The target is the Maintenance of Photosystem II under High light 2 C-terminal domain-containing protein from Marchantia polymorpha.

Target sequence: MPRFCLRLVSAAESIQKAVYELSKAGQALDSSDFSTASAVLGCNAWIVDVKAALSTVSKSAEEQNEADSFGTALASLQTAVSAKDTEGSKSAFVASASTLEKWSSLTGFSEQIKGL

Starting minibinder sequence: MEYESQEEWEEYYEENGPMSEEAEQALIEALIEEHGVSEEEAKKIARRGMRLYGFLRFSGMSPEEAKKEAEKFVEKLAE

Structure prediction before any mutation:
């Protein structure tokens, strides 16, 4: 296996990392810690990695549409957290979680990921 | 922080995930009764609802709030 690539993480590892990172953001939001939530949701590799993983694994239009919905929900979450918008952050967080769960159900990835 | 690593988080979730057989069965029965879906479809929808519930709980959401969100989610799936 070639090992010269900068990132060697599988799609499953990227998605599992995202579930973990989102749970940390959610816990921060629950305690109104927008500083921690912003740090988790900032310009981080796990965000790039999970979006790439969903795009790579998605085969049908329905799967890709749900992957796109997750990206949109995540962007809304980033915006709401930056604005310290408590209700908007909660709503966007739930949308991020539900779109990721839907995607994992459509693709069958829920069997591989703890927390989905 | 209660989880210092992703591995600790995964271990805790595996051992302590908030799956409730009683709650899942109640949700299955409600889906059949209120939305007229087949038992097979109700089981699939309920399992997805319980997955969302568990994730929201592990993300710090209260039991009451996570239940409300999961119920909204499954109701949309059943329509």

All structures here are computed, and the effects on binding are estimates that no experiment has tested.

## Mutant 1: E10I+F73Y

E10I+F73Y is expected to enhance affinity. In binder helix 4, Tyr73 keeps the phenylalanine's contacts with target Ser98 and Glu101, while its hydroxyl adds hydrogen bonds to Glu101 and the backbone of Ser98 and Lys102. In helix 1, Ile10 gives up the glutamate's salt bridge to target Lys114 but still lies against that residue and Gln16. The new hydrogen bonds are a plausible source of the gain, though neither change is tested alone. This mutant becomes the template.

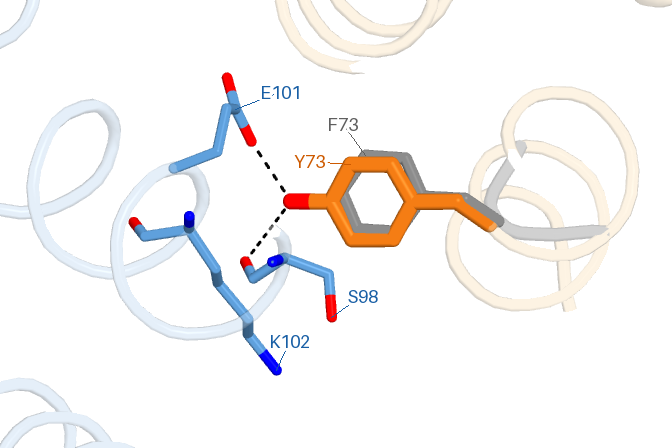
F73Y beside target Ser98, Glu101 and Lys102, with the old side chain in gray, the new one in orange and target residues in blue. The close-ups each come from a single predicted structure, whose polar contacts are dashed; a bond that most other predictions lack is treated as absent in the text.

## Mutant 2: E4H+L52R

A large drop in affinity is predicted for E4H+L52R. Leu52, in binder helix 3, rests against target Ala97 and Ser98. Arginine forms hydrogen bonds to Ser98 and the Val94 backbone but leaves Ala97, and neighboring binder Arg51 loses its salt bridge to target Glu101. His4, in the binder's N-terminal loop, adds a backbone hydrogen bond to target Tyr20. Placing a charge where leucine fitted may cost more than these bonds return, and the template is kept.

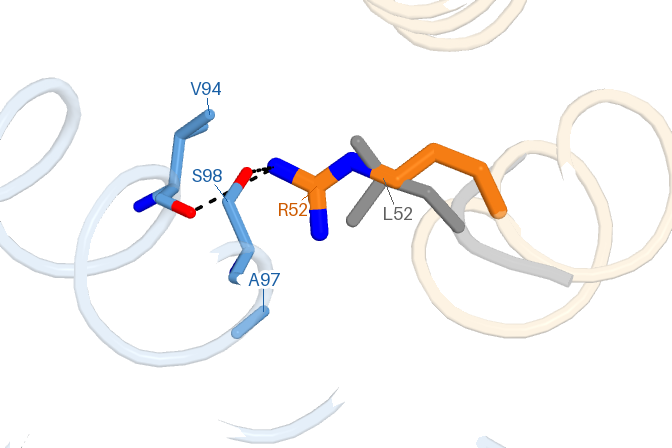
L52R with target Val94, Ala97 and Ser98.

## Mutant 3: F55L+E69R

F55L+E69R is expected to reduce affinity sharply. Binder Phe55, in helix 3, reaches into a largely nonpolar patch of target Val19, Leu22, Ser23, Phe93, Ala97, Gly115 and Leu116. The smaller leucine retains only Ala97. Arg69 in helix 4 touches target Val94 as the glutamate did, so an underfilled patch is the likelier cause. Neither change is kept.

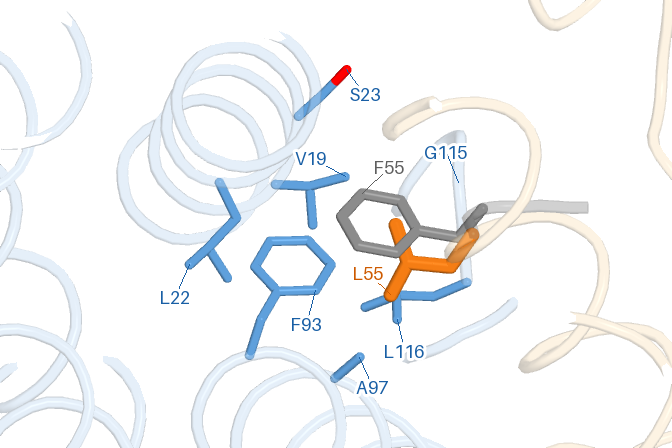
F55L among target Val19, Leu22, Ser23, Phe93, Ala97, Gly115 and Leu116.

## Mutant 4: S5Y+I10Y

With S5Y+I10Y, predicted affinity stays about the same. Binder Tyr5 lies against target Tyr20, which serine only grazed, while Tyr10 keeps target Lys114 but loses Gln16. Binder Trp9 also loses its hold on target Ser23. The gains and losses may cancel, and the template stands.

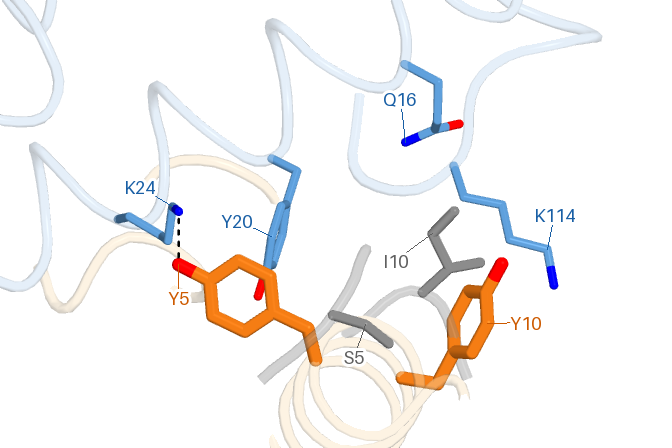
S5Y and I10Y near target Gln16, Tyr20, Lys24 and Lys114.

## Mutant 5: R51K+M61F

R51K+M61F is expected to leave affinity essentially unchanged. Binder Arg51 forms a salt bridge with target Glu101, donates a hydrogen bond to Ser105 and touches Leu116, whereas the shorter lysine makes only glancing contact. In the loop after helix 3, Phe61 settles against target Lys90, Phe93 and Val94 more fully than methionine did, perhaps making up the loss. The pair is set aside.

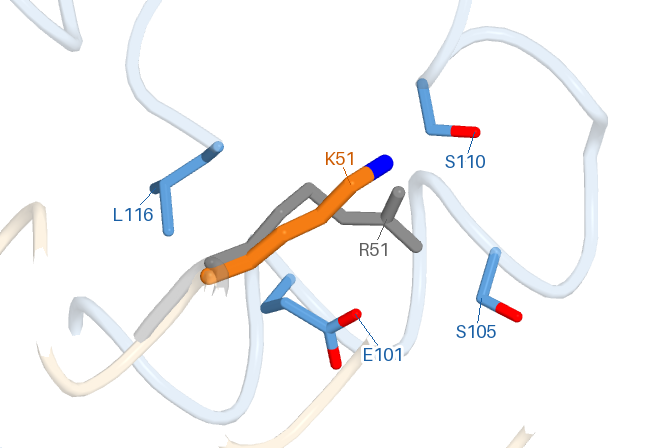
R51K with target Glu101, Ser105, Ser110 and Leu116.

## Mutant 6: Y3F+Y73R

Affinity is expected to fall steeply with Y3F+Y73R. Binder Arg73 keeps the tyrosine's contacts with target Ser98 but loses Glu101 and the Lys102 backbone, and binder Leu52 slips off Ser98. Phe3, in the N-terminal loop, gains a backbone hydrogen bond to target Tyr20. The losses point to position 73, where an opposite charge near Glu101 apparently cannot replace a well-placed ring and hydroxyl. The template stays.

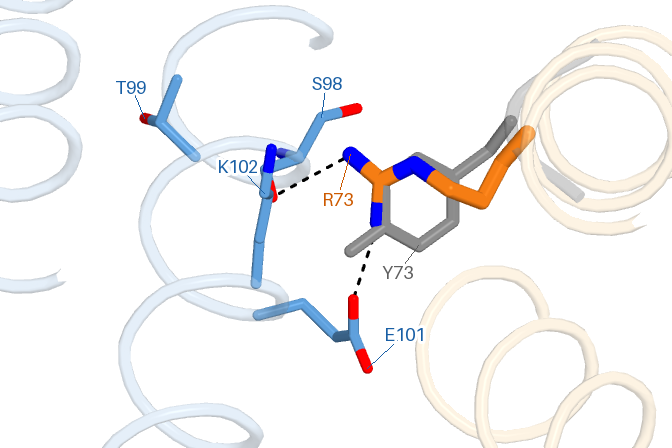
Y73R with target Ser98, Thr99, Glu101 and Lys102.

## Mutant 7: L52E+F55W

L52E+F55W is predicted to reduce affinity greatly. The mutant cannot be placed reliably on the target, so no new contacts are available to explain this. Glutamate may be hard to bury where binder Leu52 meets target Ala97, and tryptophan may be too bulky for the patch that binder Phe55 fills. Both changes are dropped.

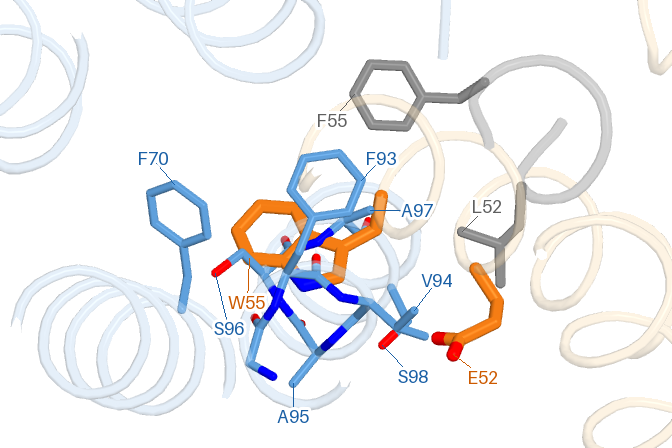
F55W and L52E laid onto the template's pose, near target Phe93, Val94, Ala97 and Ser98.

## Mutant 8: E2N+R48Q

E2N+R48Q is expected to enhance affinity. In binder helix 3, Gln48 exchanges the arginine's salt bridge with target Glu101 for a hydrogen bond, keeps the bond to Ser105 and leaves Lys102. Binder Leu77 now touches that lysine, and binder Arg51 lies closer against Glu101. A neutral amide may suit a site so near the positive charges of binder Arg51 and target Lys102. Asn2 only brushes target Gln27, though its share cannot be separated. Both changes enter the template.

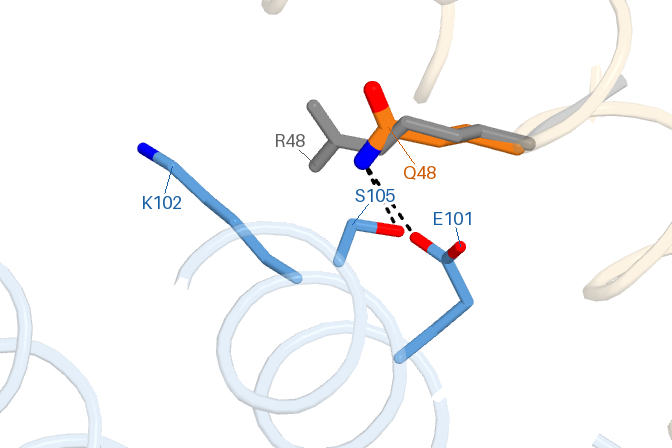
R48Q with target Glu101, Lys102 and Ser105.

## Mutant 9: Q6H+L77W

Lower affinity is expected for Q6H+L77W. Binder Gln6 lies against target Gln16 and Tyr20 and forms a hydrogen bond to the Lys17 backbone. His6 meets target Lys114 instead, and binder Ile10 loses both Gln16 and Lys114, suggesting that helix 1 has shifted. Trp77 adds target Ser98 to the leucine's contact with Lys102, but the pair is rejected.

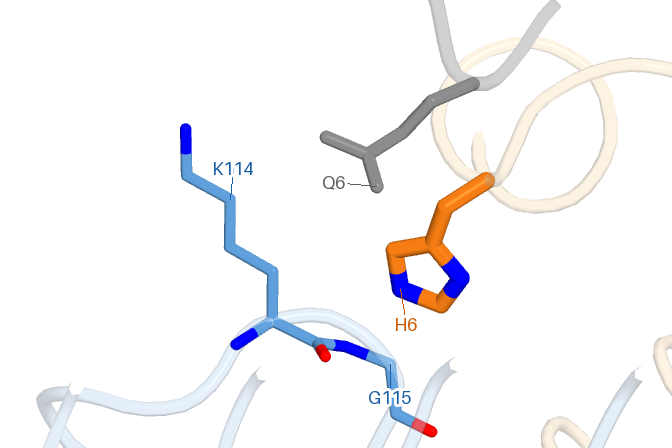
Q6H near target Lys114 and Gly115, with the template laid onto the mutant's pose.

## Mutant 10: Y3F+W9Y

Y3F+W9Y makes little difference to predicted affinity. Like the tryptophan, binder Tyr9 covers target Val19, Tyr20, Ser23 and Gly115, although it loses Lys114 and its hydrogen bond moves from Ser23 to the Gly115 backbone. Either ring seems to serve here. Binder position 3 keeps the backbone hydrogen bond to target Tyr20 that it has in the current template, which is retained.

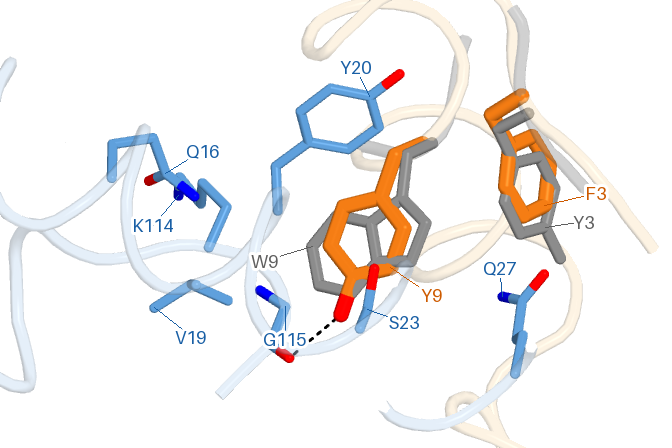
W9Y and Y3F with target Val19, Tyr20, Ser23, Gln27, Lys114 and Gly115.

## Mutant 11: L52Q+F58V

L52Q+F58V is expected to reduce affinity severely. Modeling finds no dependable binding arrangement, so contacts cannot show why. Glutamine again puts a polar group in place of binder Leu52, this time without a charge. Valine, which favors helices poorly, might also disturb the end of helix 3, where the Phe58 backbone bonds to target Gln27. Neither change carries forward.

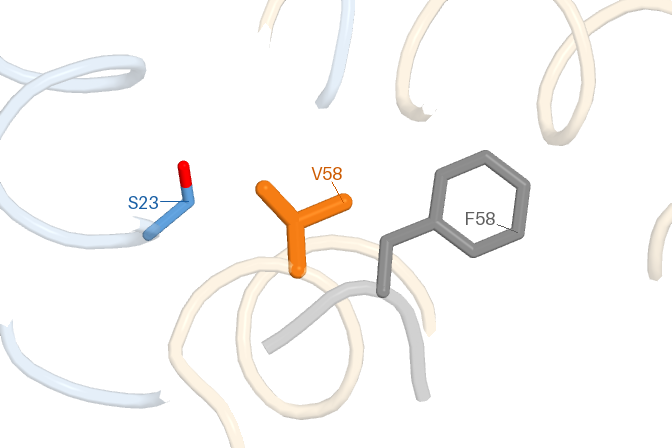
F58V laid onto the template's pose, beside target Ser23.

## Mutant 12: Q6R+E79Q

No appreciable change in affinity is expected from Q6R+E79Q. Binder Arg6 gives up the glutamine's contacts with target Gln16, Lys17 and Tyr20 and finds no stable partner, while terminal position 79 has none before or after. Gln6 therefore seems dispensable, so losing its contacts may not by itself explain mutant 9. The template is unchanged.

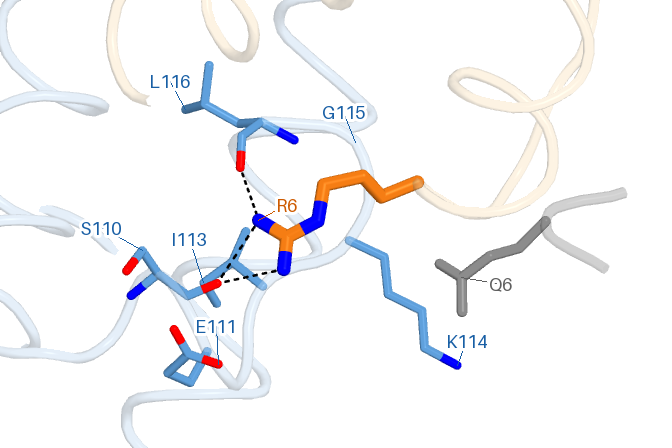
Q6R near target Ser110, Glu111 and Ile113 to Leu116, with the template laid onto the mutant's pose.

## Mutant 13: Y3F+F58M

Y3F+F58M is expected to enhance affinity. Binder Met58 keeps the backbone hydrogen bond to target Gln27 and adds one to Ser23, perhaps because a flexible side chain lets the end of helix 3 seat more closely. Phe3 loses the tyrosine's backbone bond and only skims target Tyr20 and Gln27. Since Y3F brought no gain in its earlier pairings, F58M is the likelier contributor, though it is not isolated. This mutant is the new template.

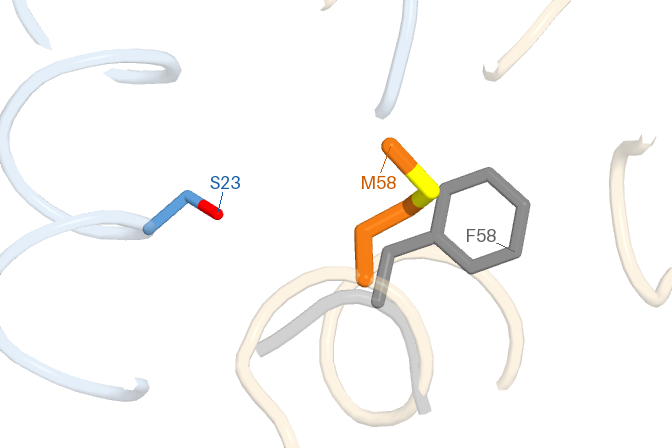
F58M beside target Ser23.

## Mutant 14: F3W+Y13F

For F3W+Y13F, the prediction is reduced affinity. Binder Tyr13, in helix 1, lies against target Lys114 and Gly115, but phenylalanine keeps only Gly115. Trp3 remains as peripheral as Phe3, and binder Met58 loses its bond to target Ser23. The tyrosine hydroxyl may suit this polar target loop, although either change could be responsible. Both are discarded.

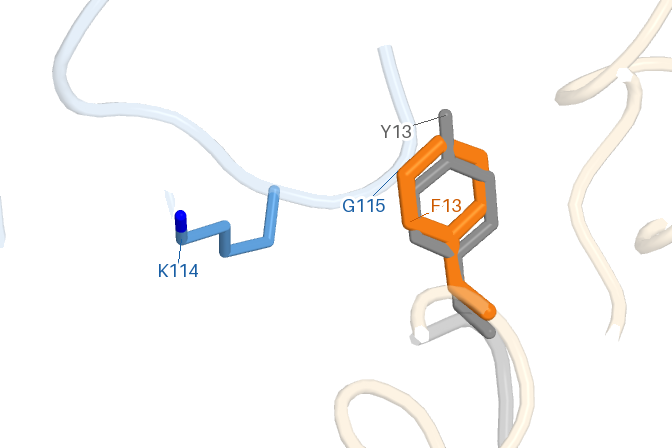
Y13F with target Lys114 and Gly115.

## Mutant 15: E4K+W9Y

Predicted affinity holds roughly steady with E4K+W9Y. Binder Tyr9 again covers the tryptophan's site and trades a hydrogen bond to target Ser23 for one to the Gly115 backbone. Lys4, like the glutamate, hardly reaches target Tyr20, so reversing this charge seems to matter little. The template remains.

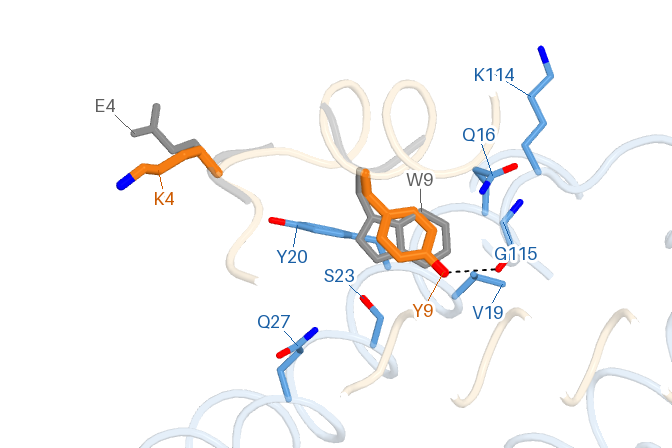
W9Y and E4K with target Val19, Tyr20, Ser23, Gln27, Lys114 and Gly115.

## Mutant 16: R51M+M58W

R51M+M58W is expected to reduce affinity substantially. Binder Met51 keeps target Leu116 but loses Ser110 and the arginine's polar bonds to Glu101 and Ser105. Trp58 leans on target Ser23 in place of the backbone hydrogen bond, while keeping the bond to Gln27. Lysine at 51 also lost those polar bonds, without a net penalty alongside M61F, so removing the charge or adding bulk at 58 may matter here. The pair is not adopted.

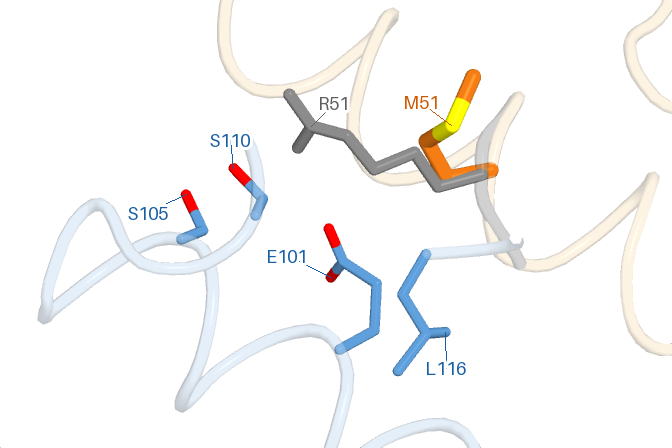
R51M with target Glu101, Ser105, Ser110 and Leu116.

## The resulting design

The best design is mutant 13, which carries E2N+Y3F+E10I+R48Q+F58M+F73Y. Its interface is modeled with confidence, and its predicted affinity is much higher than that of the starting binder.

Final sequence: MNFESQEEWIEYYEENGPMSEEAEQALIEALIEEHGVSEEEAKKIARQGMRLYGFLRMSGMSPEEAKKEAEKYVEKLAE

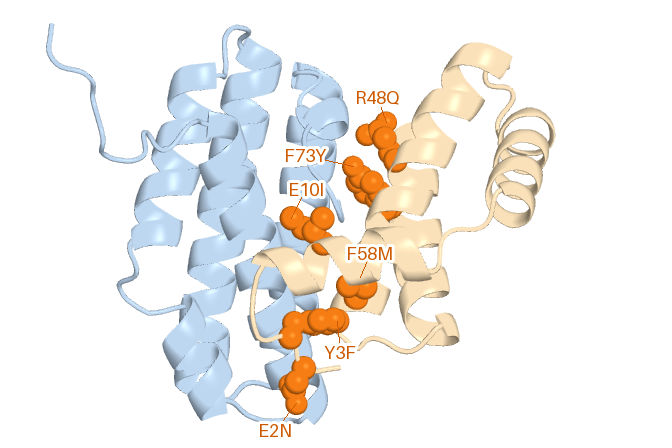
The final complex, with the target in pale blue, the binder in pale orange and side chains that differ from the start as orange spheres.

## What this target wants

The predictions favor a nonpolar center on binder helix 3, with Phe55 filling the patch around target Val19, Leu22, Phe93 and Leu116, and Leu52 against Ala97 and Ser98. Around target Glu101 and Ser105 they favor well-placed hydrogen bond donors: neutral Gln48, positive Arg51 and Tyr73, which also reaches the backbone of Ser98 and Lys102. Flexible Met58 appears to suit the backbone contacts with target Ser23 and Gln27.

On binder helix 1, they favor tryptophan or tyrosine at 9 over target Val19 and Tyr20, with Ile10 and Tyr13 beside target Lys114. The binder's termini offer little steady contact.

The changes to avoid are polar or charged residues at binder position 52, a smaller or larger side chain at 55, arginine at 73, methionine at 51, and valine or tryptophan at 58. Each appears in a mutant with a large predicted loss of affinity, though always alongside a second change, so the individual assignments remain inferences.